Target, the tRNA threonylcarbamoyladenosine biosynthesis protein TsaE from Coriobacteriales: MSELRLKTASQPQTVALGRMLGGLLVPGDVLVLTGDLGAGKTQLTKGIAAGLGVQADVTSPTFTIEMVYEGTSMPLYHFDLYRLDDPEQLEDTGLFDVLDADGVCAIEWGEQFADQIGPARLDVYVTRLDDEAAPGEEPPREVRLVAHDARGEELVAALRAAQVR

Starting design, a 76-residue minibinder: MPGVRISATVEGDTVRIFLYSEDREALRAARRELRKALRLPLKSGRIRSFQTSPFLKGEEDGNKFYVVVIELELAR

Here is the predicted structure of the unmutated complex.
């Protein structure tokens, strides 16, 4: 299991990081996005969608559970599991119909269902660094990526290489 | 689809499809088939996106049933 920690100084940088990650994704990839409300998960997801070539305006599907968009070559399945509190409800979302299938799953608030989602995922943690904010400025974020399988390791390695450039 | 009732409303560029069943497995299967069917118009650009509700609970004449709502955004 490998891990990459990145810092972003602004929302545009968080979106740019998402775009870079989105450009690396292939059908079957699963991202589980974890972070407190306002941490930046949706901004990262907007970036990921842009990297996949999604043209529609991306918003969090907190109330409806799932939004489906078409990217350049594959769909994006954007889930928000915030309202769920037990695994039986997860089956009712249709998530398992699209995992490891024809597109990319971006799952906000999926950490509590990690066992049901399985190891074929990349965990992405977004944390506000409030103690590092200058007065009157938006705090930076830490984006921590944790791989659990060979595919996640490839993504971490590719993203790490892109950061050096 | 056996045991699944379907209705739809159209309001401007928005289509709402309602799937009803007393049988959760039948409802899951119907939603799976509808999601499959919607991928073609999504890929062609005839719909911009679609969204799916969780299973909602209802009751009619003492009978429990479930509803799923799929909302489509049509392209102009």
């Amino acid at each position: 299991m490998s891990e990459l920690r990145l810092k972003t100084a602004s929302q545009p940088q968080t979106v740019a990081l998402g775009r870079m990650l989105g450009g690396l994704l292939v059908p079957g990839d699963v991202l589980v996005l974890t972070g407190d409300l306002g941490a930046g998960k949706t901004q990262l997801t907007k970036g990921i969608a842009a990297g996949l070539g999604v043209q529609a305006d991306v918003t969090s599907p907190t109330f409806t559970i799932e939004m489906v968009y078409e990217g350049t070559s594959m769909p994006l399945y954007h889930f928000d599991l915030y309202r769920l509190d037990d695994p039986e409800q997860l089956e009712d979302t249709g998530l398992f119909d699209v995992l490891d299938a024809d597109g990319v799953c971006a799952i906000e608030w999926g950490e509590q269902f990690a066992d049901q989602i399985g190891p074929a995922r990349l965990d992405v943690y977004v944390t506000r660094l409030d103690d590092e904010a200058a007065p009157g400025e938006e705090p930076p974020r830490e984006v921590r990526l944790v791989a659990h399988d060979a595919r996640g390791e490839e993504l971490v390695a590719a993203l790490r290489a892109a950061q050096v450039r | 689809m056996p045991g699944v009732r379907i209705s739809a409303t159209v309001e401007g560029d928005t289509v709402r499809i309602f799937l009803y069943s007393e049988d959760r497995e039948a409802l899951r299967a119907a939603r799976r088939e509808l999601r499959k069917a919607l991928r073609l118009p999504l890929k062609s650009g005839r719909i911009r996106s679609f969204q799916t509700s969780p299973f909602l609970k209802g009751e009619e004449d003492g009978n429990k049933f479930y509803v799923v709502v799929i909302e489509l955004e049509l392209a102009r």

The target site combines a strand, Glu66 to Glu70, with an acidic, largely helical patch that includes Glu91, Asp92 and Asp97. The binder lays its third strand alongside the target's strand and faces the patch with its arginine-rich first helix. All structures and binding effects here are computed, not measured. Each mutant is compared with the parent sequence, meaning the best design so far.

Problem: The binder's helix residue Arg31 hydrogen-bonds to the backbone of target Asp92 and rests on Thr93. Its strand residue Thr52 makes backbone and side-chain hydrogen bonds with target Glu66. Would you keep the R31Y/T52Y mutant or drop it?

Solution: Drop it; predicted binding suffers. No reliable bound arrangement emerges. Two bulky rings may be hard to accommodate, but neither can be blamed individually.

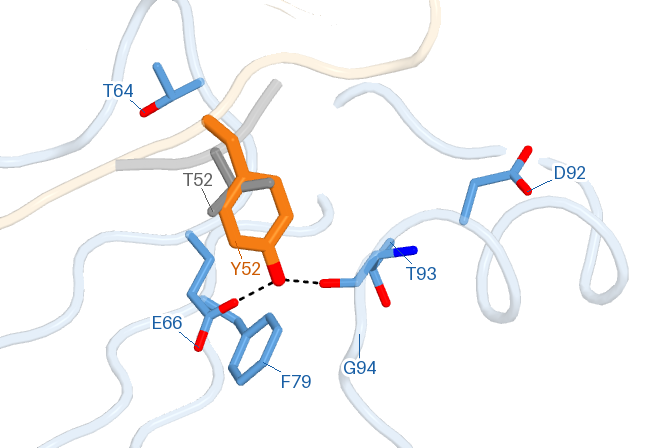
T52Y near target Thr64, Glu66 and Asp92, with the old side chain gray, the new one orange and target residues blue. The close-ups each come from a single predicted structure, whose polar contacts are dashed; only those that persist from model to model count as bonds in the text.

Problem: On the binder's helix, Arg28 forms salt bridges with target Glu91 and Asp92, Arg32 with Asp97, and Arg39 with Asp102. Do R28Q, R32I and R39G together tend to improve or spoil binding?

Solution: They are predicted to spoil it, and the binder's placement becomes uncertain. Removing so much positive charge opposite an acidic surface is a plausible cause, and glycine may also loosen the helix.

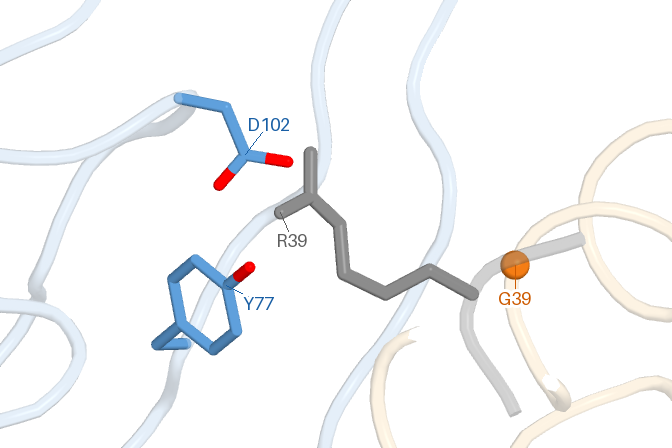
R39G with target Tyr77 and Asp102.

Problem: The binder's strand residue Phe50 pairs backbones with target Val68 and packs against it. Does F50Y reduce affinity?

Solution: No, it raises predicted affinity greatly, and this mutant becomes the parent sequence. Tyr50 keeps the same contacts. Elsewhere, binder Arg28 settles against target Glu91, while binder Arg35 loses its hydrogen bond to Gly94. Tyrosine's hydroxyl may suit a partly exposed position, but the contacts don't explain so large a gain.

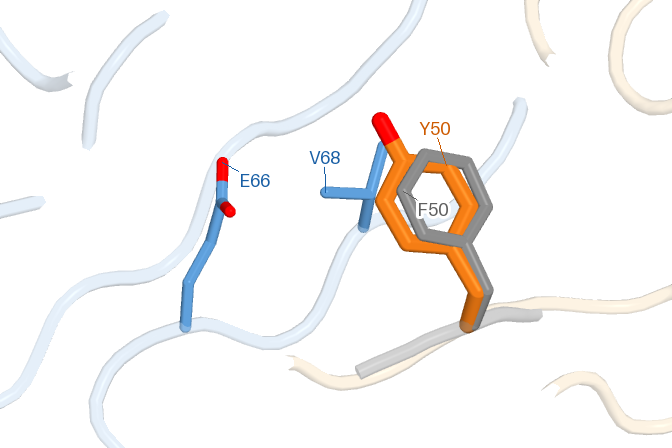
F50Y with target Glu66 and Val68.

Problem: The binder's Arg32 lies against target Asp97 and forms a salt bridge with it. Is R32K predicted to strengthen or weaken binding?

Solution: Neither; predicted binding stays about the same, and the parent sequence stands. Lys32 keeps the packing without the salt bridge, and binder Arg28 no longer packs on Glu91. A nearby positive charge may be enough here.

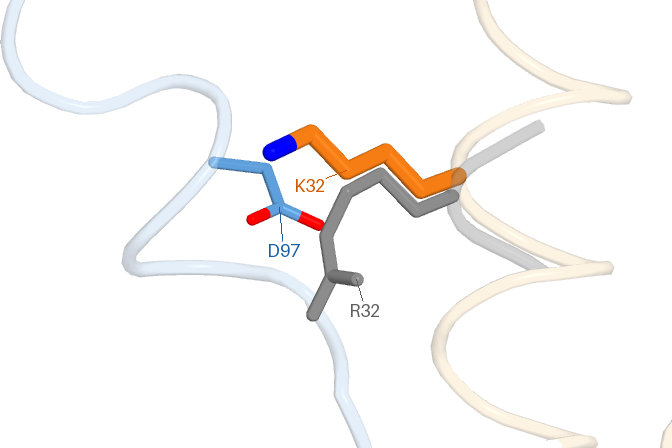
R32K with target Asp97.

Problem: On the binder's strand, Ser49 touches target Tyr69, while Gln51 hydrogen-bonds to Thr64 and contacts Thr64 and Met67. Do S49Y and Q51A leave binding better or worse?

Solution: Better, by prediction, and both are carried forward. Tyr49 covers target Met67 as well as Tyr69. Ala51 gives up the hydrogen bond but still touches Thr64 and Met67. Burying more nonpolar surface probably helps, though the two substitutions aren't tested separately.

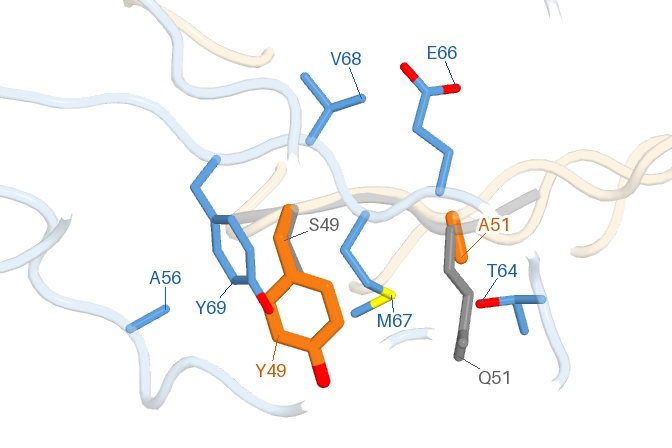
S49Y and Q51A with target Thr64, Met67 and Tyr69.

Problem: The binder's helix residue Arg35 forms a salt bridge with target Glu66 and leans on Val98, while Lys43 rests against Glu70. Does the R35Q/K43E mutant bind more tightly or more loosely?

Solution: Neither; it is expected to bind about as well, so the parent sequence stays. Gln35 hydrogen-bonds to Glu66, and Glu43 brings a like charge near target Asp102. New contacts from binder Arg28 to the Glu88 backbone and from binder Leu42 to Val68 may offset the poorer charge match.

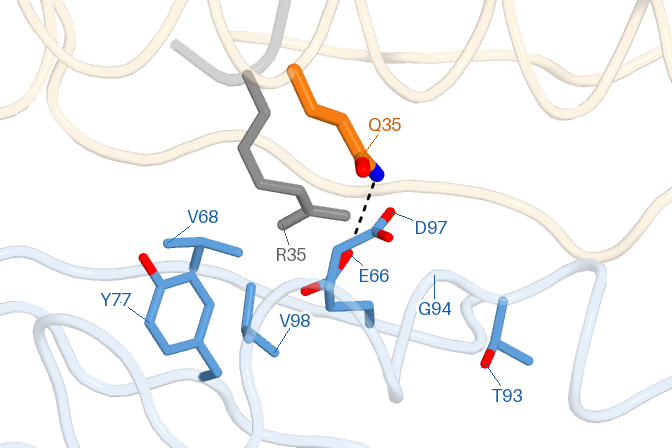
R35Q with target Glu66, Asp97 and Val98.

Problem: The binder's loop residue Phe55 packs against target Asp92. Is F55I one to keep or drop?

Solution: Either way; computed binding doesn't shift appreciably, and Phe55 stays. Ile55 retains the packing and adds a backbone hydrogen bond to Asp92, which binder Pro54 now touches too. An aromatic ring seems unnecessary here.

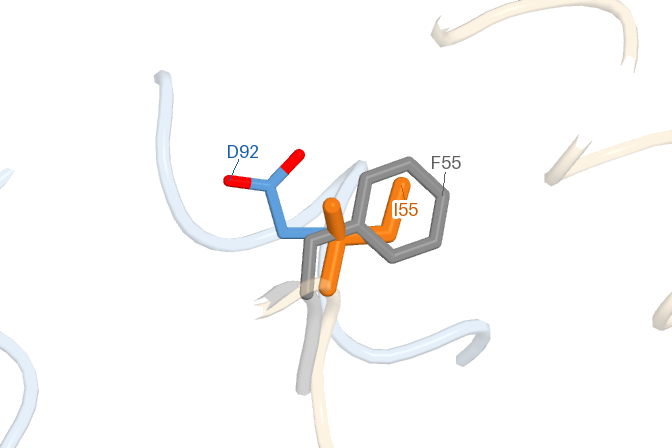
F55I with target Asp92.

Problem: The binder's Thr52 hydrogen-bonds to target Glu66 through both backbone and side chain. Does T52V tend to improve or spoil binding?

Solution: It is predicted to improve it, and Val52 joins the parent sequence. The backbone pairing survives, and packing against Glu66 replaces the side-chain bond. Binder Arg31 gains a hydrogen bond to the target's Thr93 backbone, while binder Arg35 bonds to the Gly94 backbone and packs on Asp97. Valine matches threonine's shape and favors strands, so it may seat the neighboring helix better.

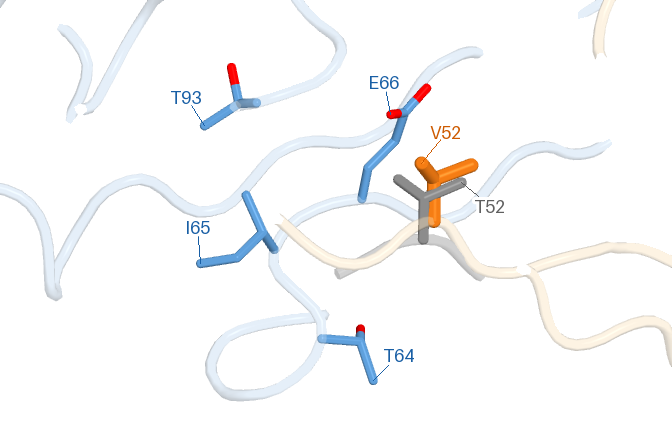
T52V with target Thr64, Ile65, Glu66 and Thr93.

Problem: The binder's Arg35 now bridges target Glu66 and Asp97, bonds to Gly94 and packs on Val98. Its Tyr49 covers target Ala56, Met67 and Tyr69, and its Ala51 touches Thr64 and Met67. Do R35N, Y49W and A51N together reduce affinity?

Solution: Yes, predicted affinity falls sharply, and the mutant is set aside. Asn35 only grazes Val98, Trp49 loses Ala56, and Asn51 keeps alanine's partners. New contacts from binder Arg31 to Thr93 and Arg39 to Tyr77 don't compensate. Asparagine may be too short to reach Glu66, which the tolerated glutamine still did, but the blame could be shared.

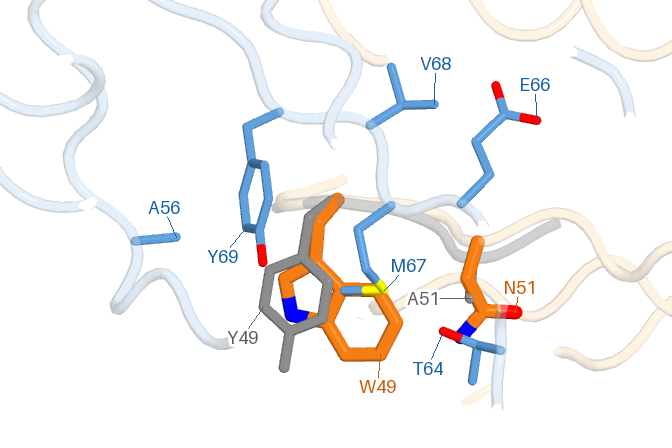
Y49W and A51N with target Ala56, Thr64, Met67 and Tyr69.

Problem: The binder's Phe55 now has a backbone hydrogen bond to target Asp92 as well as packing there. The binder's own Tyr66 and Val68, on its fifth strand, make no lasting target contact. Are F55I, Y66L and V68I predicted to strengthen or weaken binding?

Solution: They are predicted to strengthen it, and all three are carried forward. Ile55 keeps phenylalanine's contacts, and binder Pro54 gains packing on Asp92. Leu66 and Ile68 stay off the interface. Since F55I alone was neutral in an earlier parent sequence, changes within the binder's fold may contribute, but the contacts don't settle this.

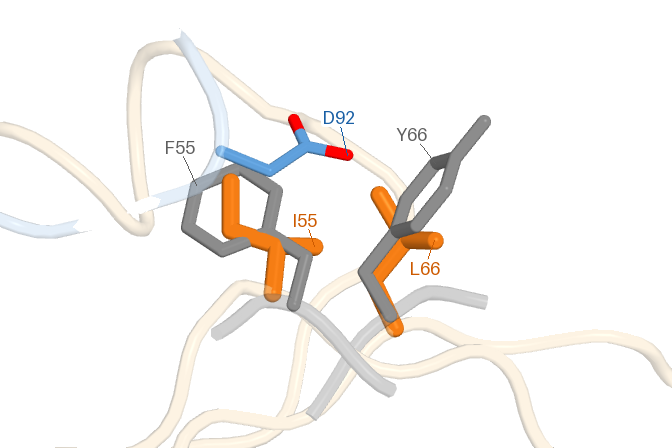
F55I and Y66L, with target Asp92.

Problem: The binder's Arg31 hydrogen-bonds to the backbone of target Asp92 and Thr93, packs on Gly94 and forms a salt bridge with Asp97. Its loop residue Ser53 just brushes Thr64. Do R31Q and S53M leave binding better or worse?

Solution: Worse, by prediction, so neither is kept. Met53 packs on Thr64, but Gln31 holds only the Asp92 bond. Binder Arg24 and Arg28 pick up target Glu88, while Arg28 loses its bond to Glu91 and Arg35 loses its Gly94 bond and Asp97 packing. The thinner network around position 31 is the likely cost.

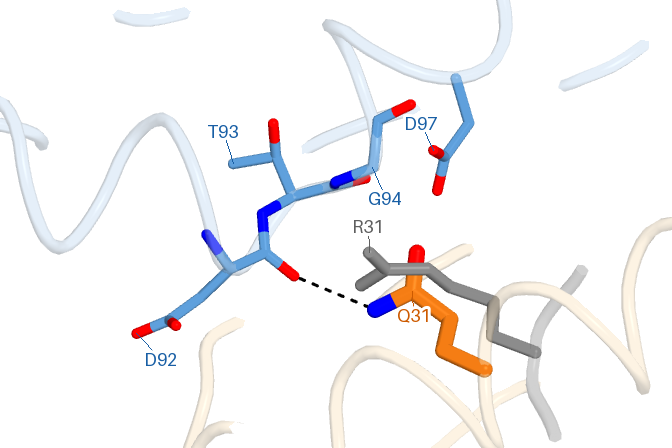
R31Q with target Asp92, Thr93, Gly94 and Asp97.

Problem: With binder Arg31 again engaging target Asp92, Thr93, Gly94 and Asp97, does R31Q alone make binding tighter or looser?

Solution: Looser, in the prediction, and Arg31 stays. Gln31 hardly reaches those residues. Binder Arg28 moves its salt bridge from Asp92 to Asp97, and binder Arg35 switches its backbone partner from Gly94 to Thr93 and stops packing on Asp97. This substitution is harmful by itself, probably because glutamine lacks arginine's reach, charge and forked hydrogen-bonding tip.

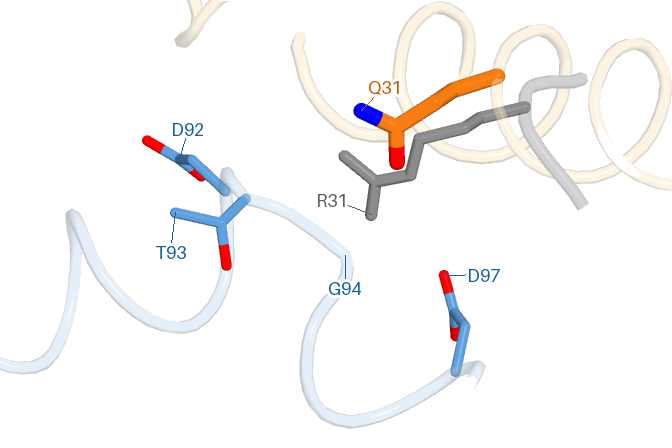
R31Q with target residues Asp92 to Gly94 and Asp97.

Problem: The binder's Arg48 and Glu73, on its third and fifth strands, have no persistent target contacts. Would you keep the R48V/E73L mutant or drop it?

Solution: Either way; predicted binding is about level, and the parent sequence remains. Val48 skims target Ala56 as binder Tyr49 loses it, binder Lys43 touches Glu70, and Leu73 stays clear. Both positions seem too peripheral to matter much.

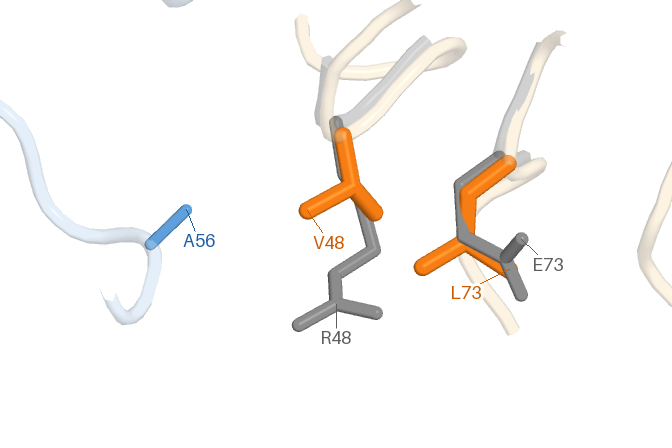
R48V and E73L, with target Ala56.

Problem: The binder's Asp61 sits in a loop away from the target. Does D61N tend to improve or spoil binding?

Solution: It seems to do neither in the prediction, and it isn't adopted. Asn61 makes no contact either, so the charge removed is probably too distant to count.

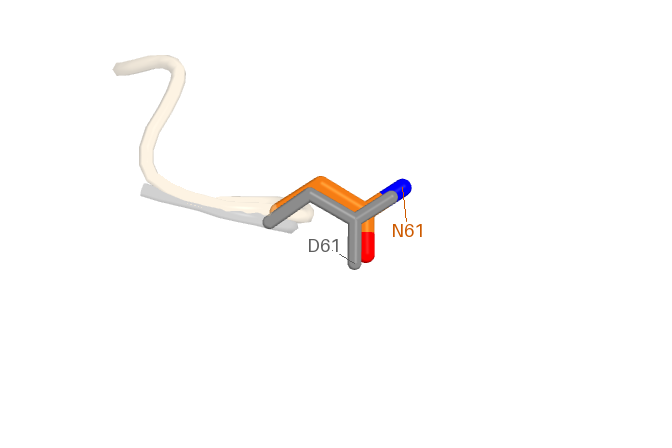
D61N, with no target residue close enough to draw.

Problem: The binder's Arg31 and Arg35 together engage target Glu66, Asp92 to Gly94, Asp97 and Val98, while its Pro54 packs on Ile65, Asp92 and Thr93. Do R31Q, R35K and P54D reduce affinity?

Solution: Yes, they reduce predicted affinity, and the parent sequence stands. Gln31 keeps only its Asp92 bond. Lys35 bridges Glu66 and bonds to the Thr93 backbone but loses Asp97. Asp54 trades proline's packing for a salt bridge with target Arg83, binder Ile55 loses its backbone bond, and binder Glu25 sits near the like-charged Glu91. R31Q is harmful alone, so the other substitutions' effects remain unclear.

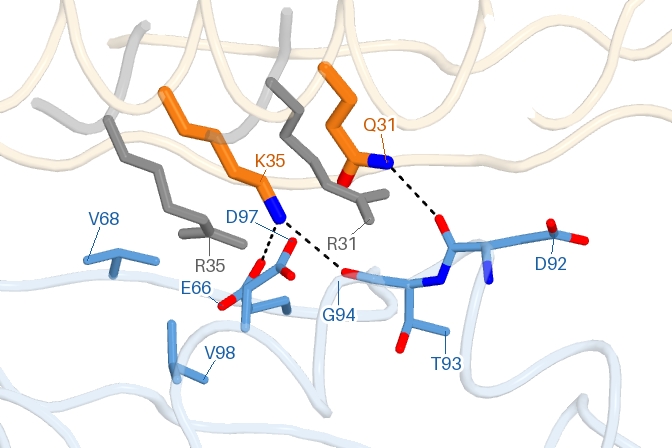
R35K and R31Q with target Glu66, Asp92, Asp97 and Val98.

The best design carries S49Y, F50Y, Q51A, T52V, F55I, Y66L and V68I. It has a confidently modelled interface and is predicted to bind far better than the starting design.

Final sequence: MPGVRISATVEGDTVRIFLYSEDREALRAARRELRKALRLPLKSGRIRYYAVSPILKGEEDGNKFLVIVIELELAR

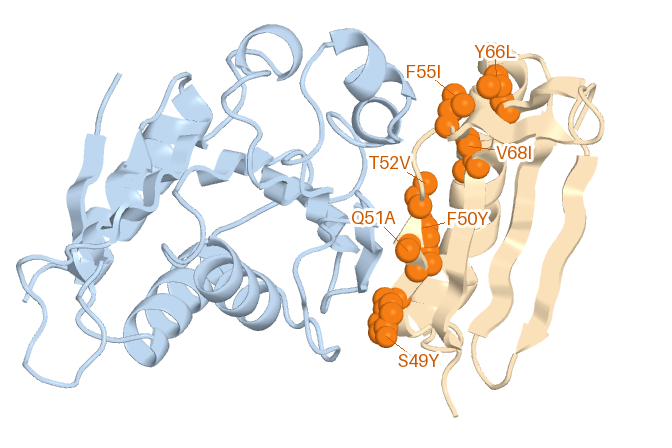
The final complex, with the target pale blue, the binder pale orange and side chains that differ from the start as orange spheres.

Against this target, the predictions favor a positively charged helix over the acidic patch. Binder Arg31, which grips the target backbone and Asp97, has the clearest support. Arg24, Arg28, Arg32, Arg35 and Arg39 pair with the surrounding carboxylates, although position 32 tolerates lysine and position 35 accepted glutamine in one combination.

They also favor a strand paired with target Glu66 and Val68, with valine at binder position 52 and tyrosine at 50. Tyr49, alongside a small Ala51, covers target Met67 and Tyr69, while the nonpolar Pro54 and Ile55 rest against Asp92. Avoid replacing Arg31 with glutamine or stripping several helix arginines at once, and be wary of a bulky ring at 52 or a short side chain at 35, each of which fared poorly as part of a combination.